Biochemist: The target is a CopG domain-containing ribbon-helix-helix protein from Enterobacterales: MGTSNDHLKFFRLRIDEDIIEKINREAQIKDGMKQDLISDVADWFATQRSKGEIPPRYFASRTCAEYEGIWVRKETAKRIEELAKTDGTNASRVLYTALARYVEKK

The starting antibody Fv, numbered sequentially along each chain, is: VH: QVQLVQSGAEVKKPGASVKVSCKASGYTSTDPIMHWVRQAPGQGLEWMGRINTDNGDTKYAPRLQDRVTMTRDTSTSTVYMELSSLRSEDTAVYYCARNMIGPGESYWGQGTTVTVSS VL: DVVMTQSPLSLPVTLGQPASISCKSSQSLDDEFLPPLLHWFQQRPGQSPRRLIYKVSYRDSGVPDRFSGSGSGTDFTLKISRVEAEDVGVYYCMQSKQGPSTFGQGTRLEIK

The predicted pose of the binder on its target:
Amino acid sequence: MGTSNDHLKFFRLRIDEDIIEKINREAQIKDGMKQDLISDVADWFATQRSKGEIPPRYFASRTCAEYEGIWVRKETAKRIEELAKTDGTNASRVLYTALARYVEKK
Amino acid sequence: QVQLVQSGAEVKKPGASVKVSCKASGYTSTDPIMHWVRQAPGQGLEWMGRINTDNGDTKYAPRLQDRVTMTRDTSTSTVYMELSSLRSEDTAVYYCARNMIGPGESYWGQGTTVTVSS
Amino acid sequence: DVVMTQSPLSLPVTLGQPASISCKSSQSLDDEFLPPLLHWFQQRPGQSPRRLIYKVSYRDSGVPDRFSGSGSGTDFTLKISRVEAEDVGVYYCMQSKQGPSTFGQGTRLEIK
Repeated sequence: MGTSNDHLKFFRLRIDEDIIEKINREAQIKDGMKQDLISDVADWFATQRSKGEIPPRYFASRTCAEYEGIWVRKETAKRIEELAKTDGTNASRVLYTALARYVEKK
Repeated sequence: QVQLVQSGAEVKKPGASVKVSCKASGYTSTDPIMHWVRQAPGQGLEWMGRINTDNGDTKYAPRLQDRVTMTRDTSTSTVYMELSSLRSEDTAVYYCARNMIGPGESYWGQGTTVTVSS
Repeated sequence: DVVMTQSPLSLPVTLGQPASISCKSSQSLDDEFLPPLLHWFQQRPGQSPRRLIYKVSYRDSGVPDRFSGSGSGTDFTLKISRVEAEDVGVYYCMQSKQGPSTFGQGTRLEIK
């Protein structure tokens, strides 16, 4: 298993193929890691929620969507988990919504 | 303490190839991307490319992509950068670096001097 | 490729005085949602580079708070509020928004 992943937290969630494809394409343009991009997106979403710029409305992925393994920074995961508690949902749905909102606005 | 230790200095003739190693040691909990950056004598820094040490995915600077190859050996925590068809302008110090662009600790190797001379 | 242009290229500074280094990109590094991928590195004489600041303004652990970064769009600045002798070296900005990642040409900071 990844022994160098103690700065990261794993999420397993359903993500629509078109969303994950757009994230993968953007990560390929940049010279860094996909997990860093995803963590930045999650942090952006949490910040927008704290400012009231995005309402506490959460999306569900399609039930036919495949499960994806997503690694995010531990500090980001903590923000997502705290937001999930505050907004009465779960961390996977917060993360999914963050990605969907990001891709929608790009 | 995390360290990136590179292989020793190389002297090469034009047309040859060089392969520089970079071994990670100590406890590391950083992302798996290893970048390579070079610096010609008296000049600035040039990004050459990077490799994802978990899955082997690479991305190279377009100027170099015909001549550069990056590989890794997960069993020894070592990455390699090979530059072929060497020219005199490839004379430089070559650095490996981790976590250049994201949060967490950033580490650089000590550098490897490659001299290309006729 | 995104061209990064630094100024000044040579920066003599009196000890204890502030220093400011400009970095301009040939295209905007702004993102609608995410911080600009603009980073600062220091290379002391005879040493490997080290990162000082990532994503415009986030200082690395162990970097003194006299170093600060700011900027957006195409214009970015590294400031040193009070230059110390250990600050001698070459400073580079780098963008990683658009591959390939590219560095500025460097600013040599010296004590006069």

How does it sit?

Structural biologist: The structures and binding effects here are all computed, not measured. Light Phe33 lies against target Trp44, Tyr102, Lys105 and Lys106, and light Leu34 against target Asp40, Val41 and Tyr102. Light Lys55 pairs with target Asp36 and Asp40, while both chains meet the target loop carrying Asp31 and Met33. This design is our first reference.

Biochemist: What does light D31A do?

Structural biologist: Light Asp31, in CDR-L1, forms a salt bridge with target Lys106 but sits near target Glu26, a like charge. Alanine is expected to reduce affinity sharply. No reliable pose emerges, though losing the polar contact may be responsible.

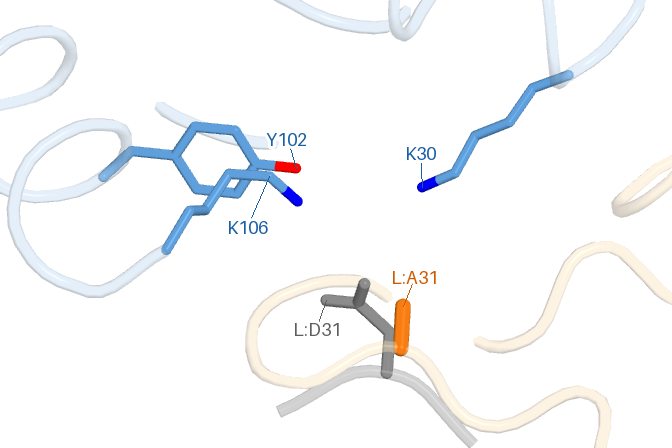
Light D31A near target Lys30, Tyr102 and Lys106, with the old side chain gray, the new one orange and target residues blue. These views use one predicted model apiece and draw its polar contacts as dashes; the text goes by what most predictions agree on, which may be fewer bonds.

Biochemist: And light D31W?

Structural biologist: It gives up the same salt bridge and is also expected to reduce affinity. The pose is uncertain, but aromatic bulk seems a poor substitute for the carboxylate.

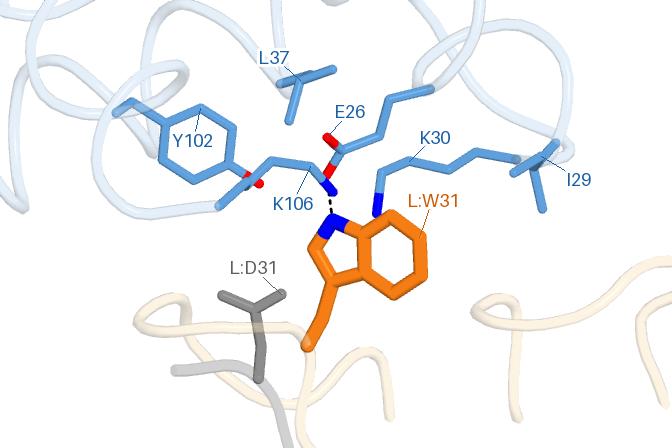
Light D31W with target Glu26, Ile29, Lys30, Leu37, Tyr102 and Lys106.

Biochemist: What about heavy S29T?

Structural biologist: This CDR-H1 serine only grazes target Ser4. Predicted affinity is essentially unchanged. Threonine finds no lasting contact, so its extra methyl probably has little to act on.

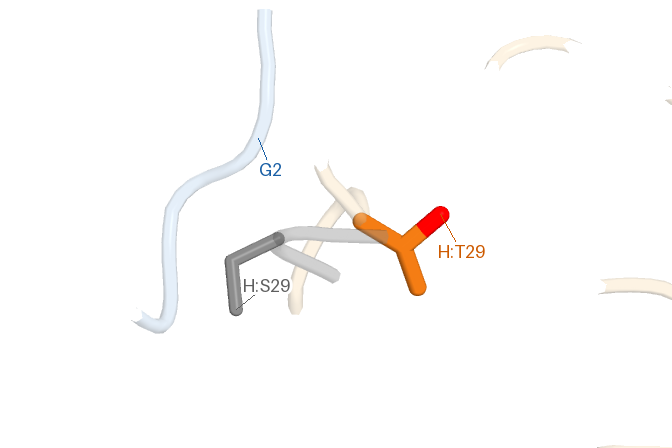
Heavy S29T near target Gly2, with the old binder laid onto the new pose.

Biochemist: The next step pairs heavy R50Y with light K55Y.

Structural biologist: Heavy Arg50, in CDR-H2, brushes target Asp31 and Gly32. Light Lys55, in CDR-L2, bridges target Asp36 and Asp40, near target Arg73. A large reduction in affinity is expected, and the complex cannot be placed reliably. Removing positive charges beside acidic residues is a plausible cause, but this step cannot apportion blame.

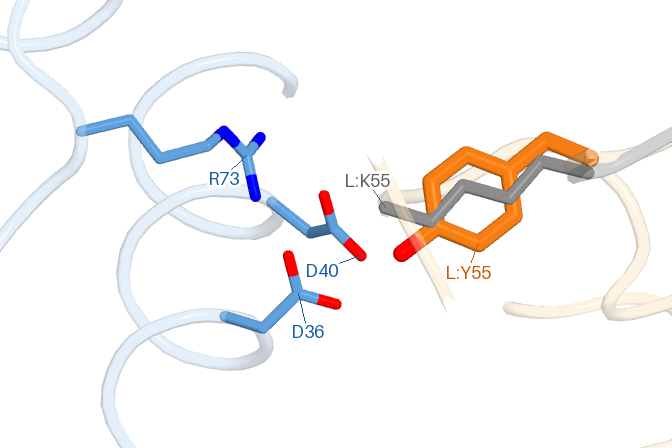
Light K55Y laid onto the earlier pose, with target Asp36, Asp40 and Arg73.

Biochemist: And heavy K59E?

Structural biologist: This CDR-H2 lysine pairs with target Asp31 and hydrogen-bonds to the backbone of target Gln28 and Ile29. The mutation is expected to reduce affinity. There is no dependable pose, but glutamate cannot donate those bonds and would probably repel the aspartate.

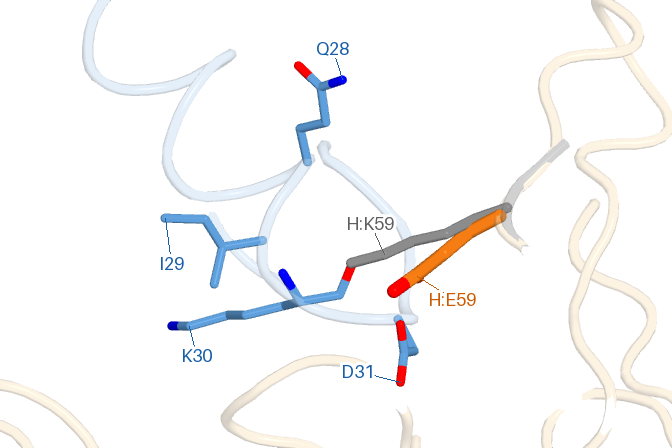
Heavy K59E laid onto the earlier pose, with target Gln28, Ile29, Lys30 and Asp31.

Biochemist: What happens with light G99K?

Structural biologist: This CDR-L3 glycine makes a backbone-to-backbone hydrogen bond with target Ile29. Lysine is expected to enhance affinity, and this variant becomes the reference. Its new salt bridge to target Asp31 is the likely reason, though other contacts shift. Light Leu34 gains target Leu37 and light Pro35 gains target Asp40, while heavy Lys59 loses target Gln28 and light Leu37 loses target Lys30.

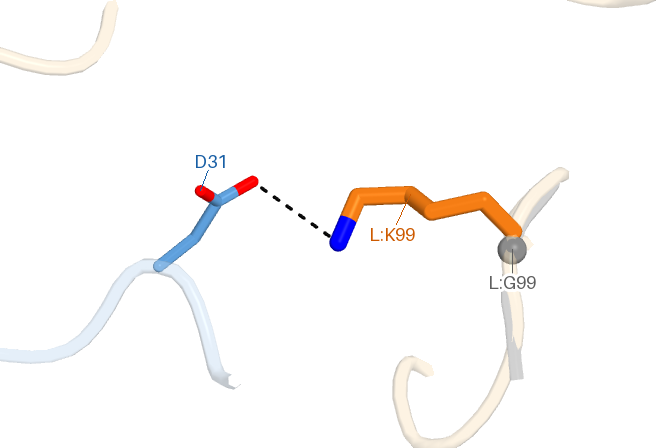
Light G99K and target Asp31, with the old binder laid onto the new pose.

Biochemist: How about heavy I33M with light Y58R?

Structural biologist: Heavy Ile33, in CDR-H1, now skims target Asp31, and light Tyr58, in CDR-L2, skims target Asp40, Asp43 and Arg73. Expected affinity holds level, so neither mutation is kept. The methionine stays marginal, while the arginine bridges target Asp36 and Asp40. Those acids already have light Lys55 as a partner, and repulsion from target Arg73 may offset any gain.

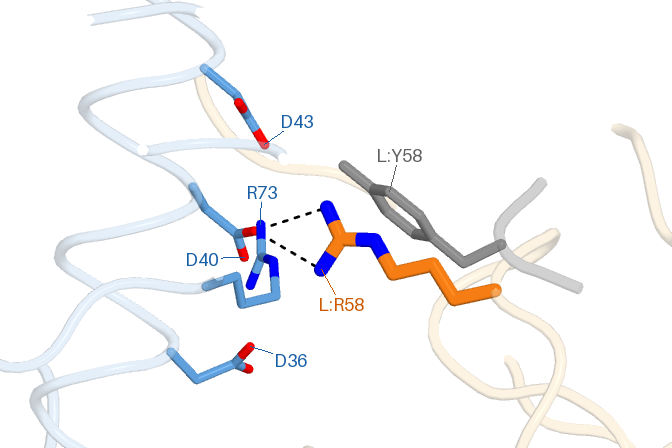
Light Y58R with target Asp36, Asp40, Asp43 and Arg73.

Biochemist: And light K55D?

Structural biologist: That replaces the lysine bridging target Asp36 and Asp40, and is expected to reduce affinity greatly. No trustworthy pose results. An acid facing those acids presumably turns attraction into repulsion, and a need for positive charge also fits the earlier step with tyrosine here.

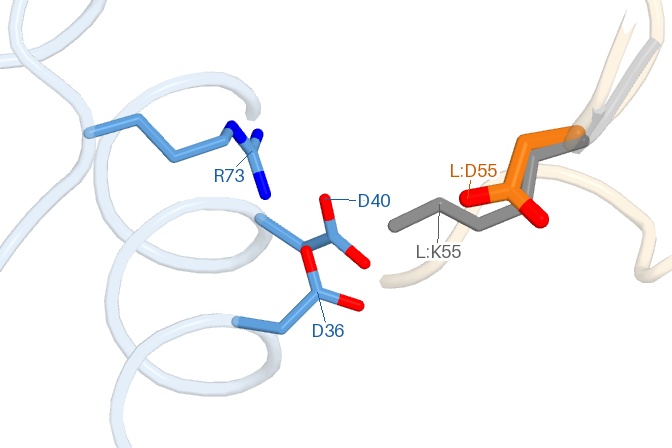
Light K55D laid onto the earlier pose, with target Asp36, Asp40 and Arg73.

Biochemist: What does light D31Q do?

Structural biologist: In the current reference, light Asp31 only brushes target Lys30. No real change in affinity is expected, and aspartate stays. Glutamine hydrogen-bonds to that lysine. A modest polar side chain may suffice here, although alanine and tryptophan were compared in a different background.

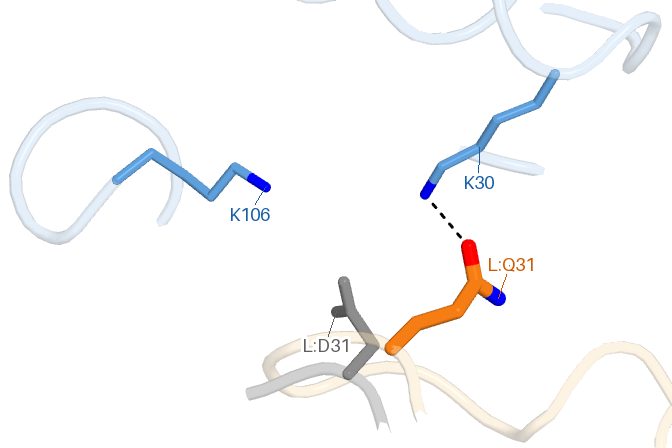
Light D31Q with target Lys30 and Lys106.

Biochemist: And heavy G104R?

Structural biologist: This CDR-H3 glycine has no persistent target contact. The mutation is expected to enhance affinity and joins the reference. Arginine lightly touches target Thr3 and Ser4, and heavy Ile33 settles against target Asp31. Longer reach may help, but such faint contacts hardly explain the gain.

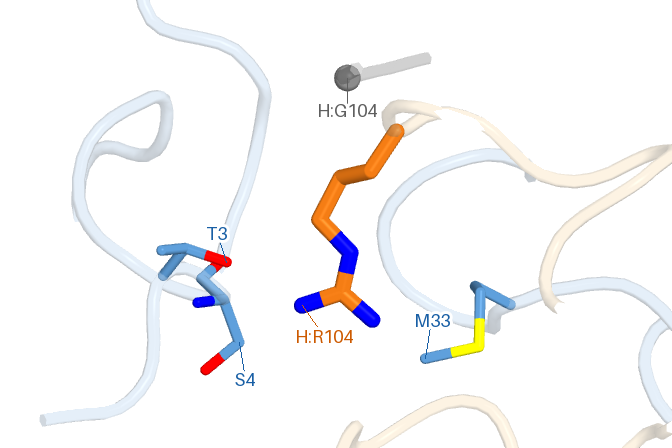
Heavy G104R with target Thr3, Ser4 and Met33.

Biochemist: What about light Y54F?

Structural biologist: This framework tyrosine just reaches target Asp36. Removing its hydroxyl is expected to reduce affinity. Phenylalanine keeps no steady hold on the target, suggesting that the hydroxyl offers the aspartate a useful polar partner.

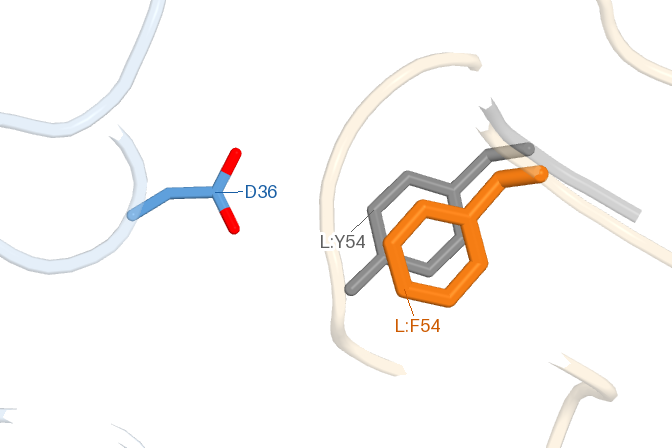
Light Y54F with target Asp36.

Biochemist: Next comes heavy R104T with light L34D.

Structural biologist: Heavy Arg104 grazes target Thr3 and Ser4, while light Leu34, in CDR-L1, rests against target Leu37 and Asp40. Together the mutations are expected to reduce affinity severely, and the pose is unresolved. A carboxylate beside a leucine and another acid looks costly, but losing the arginine may contribute too.

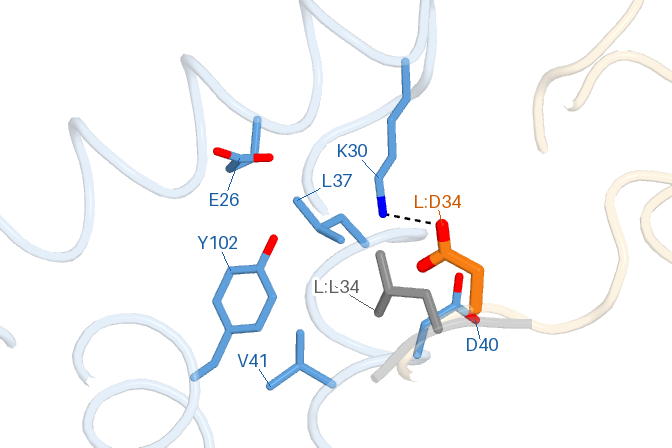
Light L34D with target Glu26, Lys30, Leu37, Asp40, Val41 and Tyr102.

Biochemist: And heavy T30N with heavy I101F?

Structural biologist: Heavy Thr30, in CDR-H1, has glancing contact with target Met33, as heavy Ile101, in CDR-H3, has with target Lys30 and Asp31. Predicted affinity stays about the same, so the reference stands. Asparagine nestles against target Met33, phenylalanine against target Asp31, and light Tyr54 hydrogen-bonds to target Asp36. The cost of stripping water from polar groups may cancel these additions.

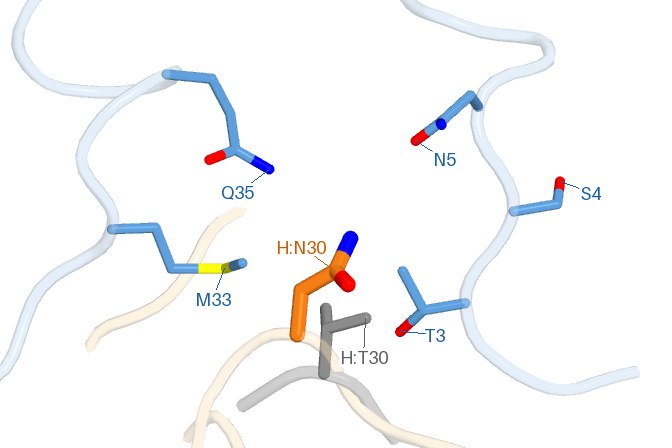
Heavy T30N with target Thr3, Ser4, Asn5, Met33 and Gln35.

Biochemist: What of light F33I with light S101Y?

Structural biologist: Light Phe33, in CDR-L1, covers target Trp44, Tyr102, Lys105 and Lys106. Light Ser101, in CDR-L3, has no stable contact in this reference. The pair is expected to enhance affinity, and both are carried forward.

Isoleucine retains target Trp44, Tyr102 and Lys105, and tyrosine hydrogen-bonds to target Asp31. Light Asp31 regains its bridge to target Lys106, light Leu34 meets target Tyr102, and light Lys99 bonds to the backbone of target Ile29, while heavy Ile33 leaves target Asp31. A smaller hydrophobe may let CDR-L1 settle, and tyrosine reaches farther than serine, but neither can be credited alone.

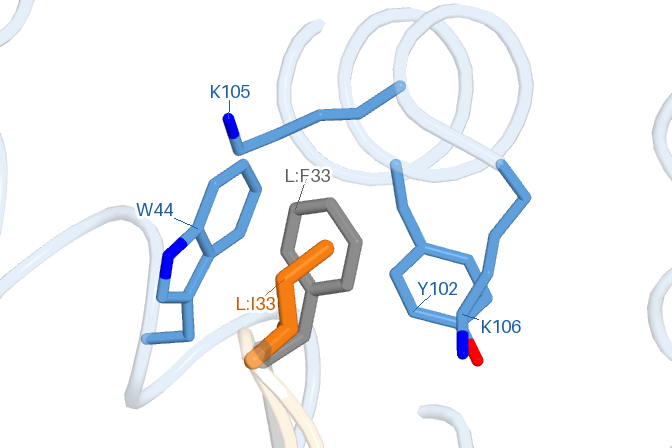
Light F33I with target Trp44, Tyr102, Lys105 and Lys106.

Biochemist: And heavy T30R?

Structural biologist: Heavy Thr30 now lies against target Thr3. The mutation is expected to leave affinity much as it is, and is not kept. Arginine reaches target Met33, but heavy Tyr27 loses target Met1 and heavy Arg104 loses target His7, perhaps an even trade.

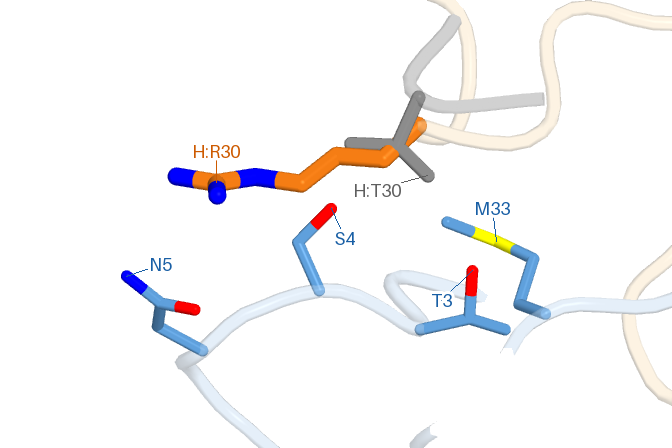
Heavy T30R with target Thr3, Ser4, Asn5 and Met33.

Biochemist: Which design ranks highest overall?

Structural biologist: The one with heavy G104R and light F33I, G99K and S101Y, a combination expected to enhance affinity greatly over the start: VH: QVQLVQSGAEVKKPGASVKVSCKASGYTSTDPIMHWVRQAPGQGLEWMGRINTDNGDTKYAPRLQDRVTMTRDTSTSTVYMELSSLRSEDTAVYYCARNMIGPRESYWGQGTTVTVSS VL: DVVMTQSPLSLPVTLGQPASISCKSSQSLDDEILPPLLHWFQQRPGQSPRRLIYKVSYRDSGVPDRFSGSGSGTDFTLKISRVEAEDVGVYYCMQSKQKPYTFGQGTRLEIK

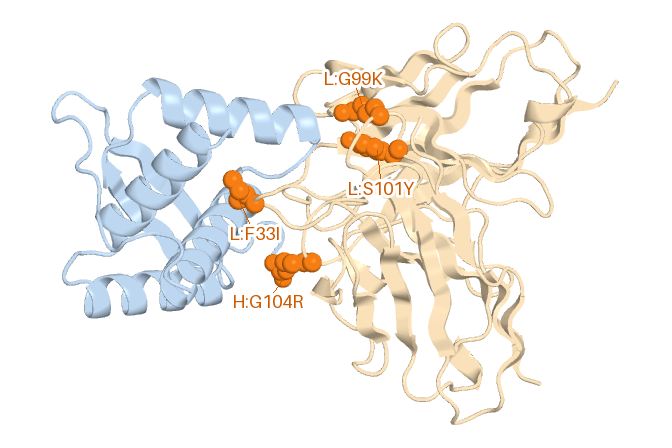
The final complex, with the target pale blue, the binder pale orange and side chains that differ from the start as orange spheres.

Biochemist: So what does this target want from a binder?

Structural biologist: The predictions favor positive charges and hydrogen-bond donors facing its aspartates. Heavy Arg50, light Lys99 and light Tyr101 surround target Asp31. Light Lys55 bridges target Asp36 and Asp40, with the hydroxyl of light Tyr54 also meeting the former.

They also favor hydrophobic side chains at light 33 and 34, against the helical surface around target Leu37, Trp44 and Tyr102, with a modest polar residue at light 31. Arginine is preferred to glycine at heavy 104, where it ends up against target His7, while the mutations tried in CDR-H1 make little difference.

They argue against acids at light 55, heavy 59 and probably light 34, against alanine or tryptophan at light 31, and against removing the hydroxyl at light 54. Extra contacts alone do not guarantee higher predicted affinity.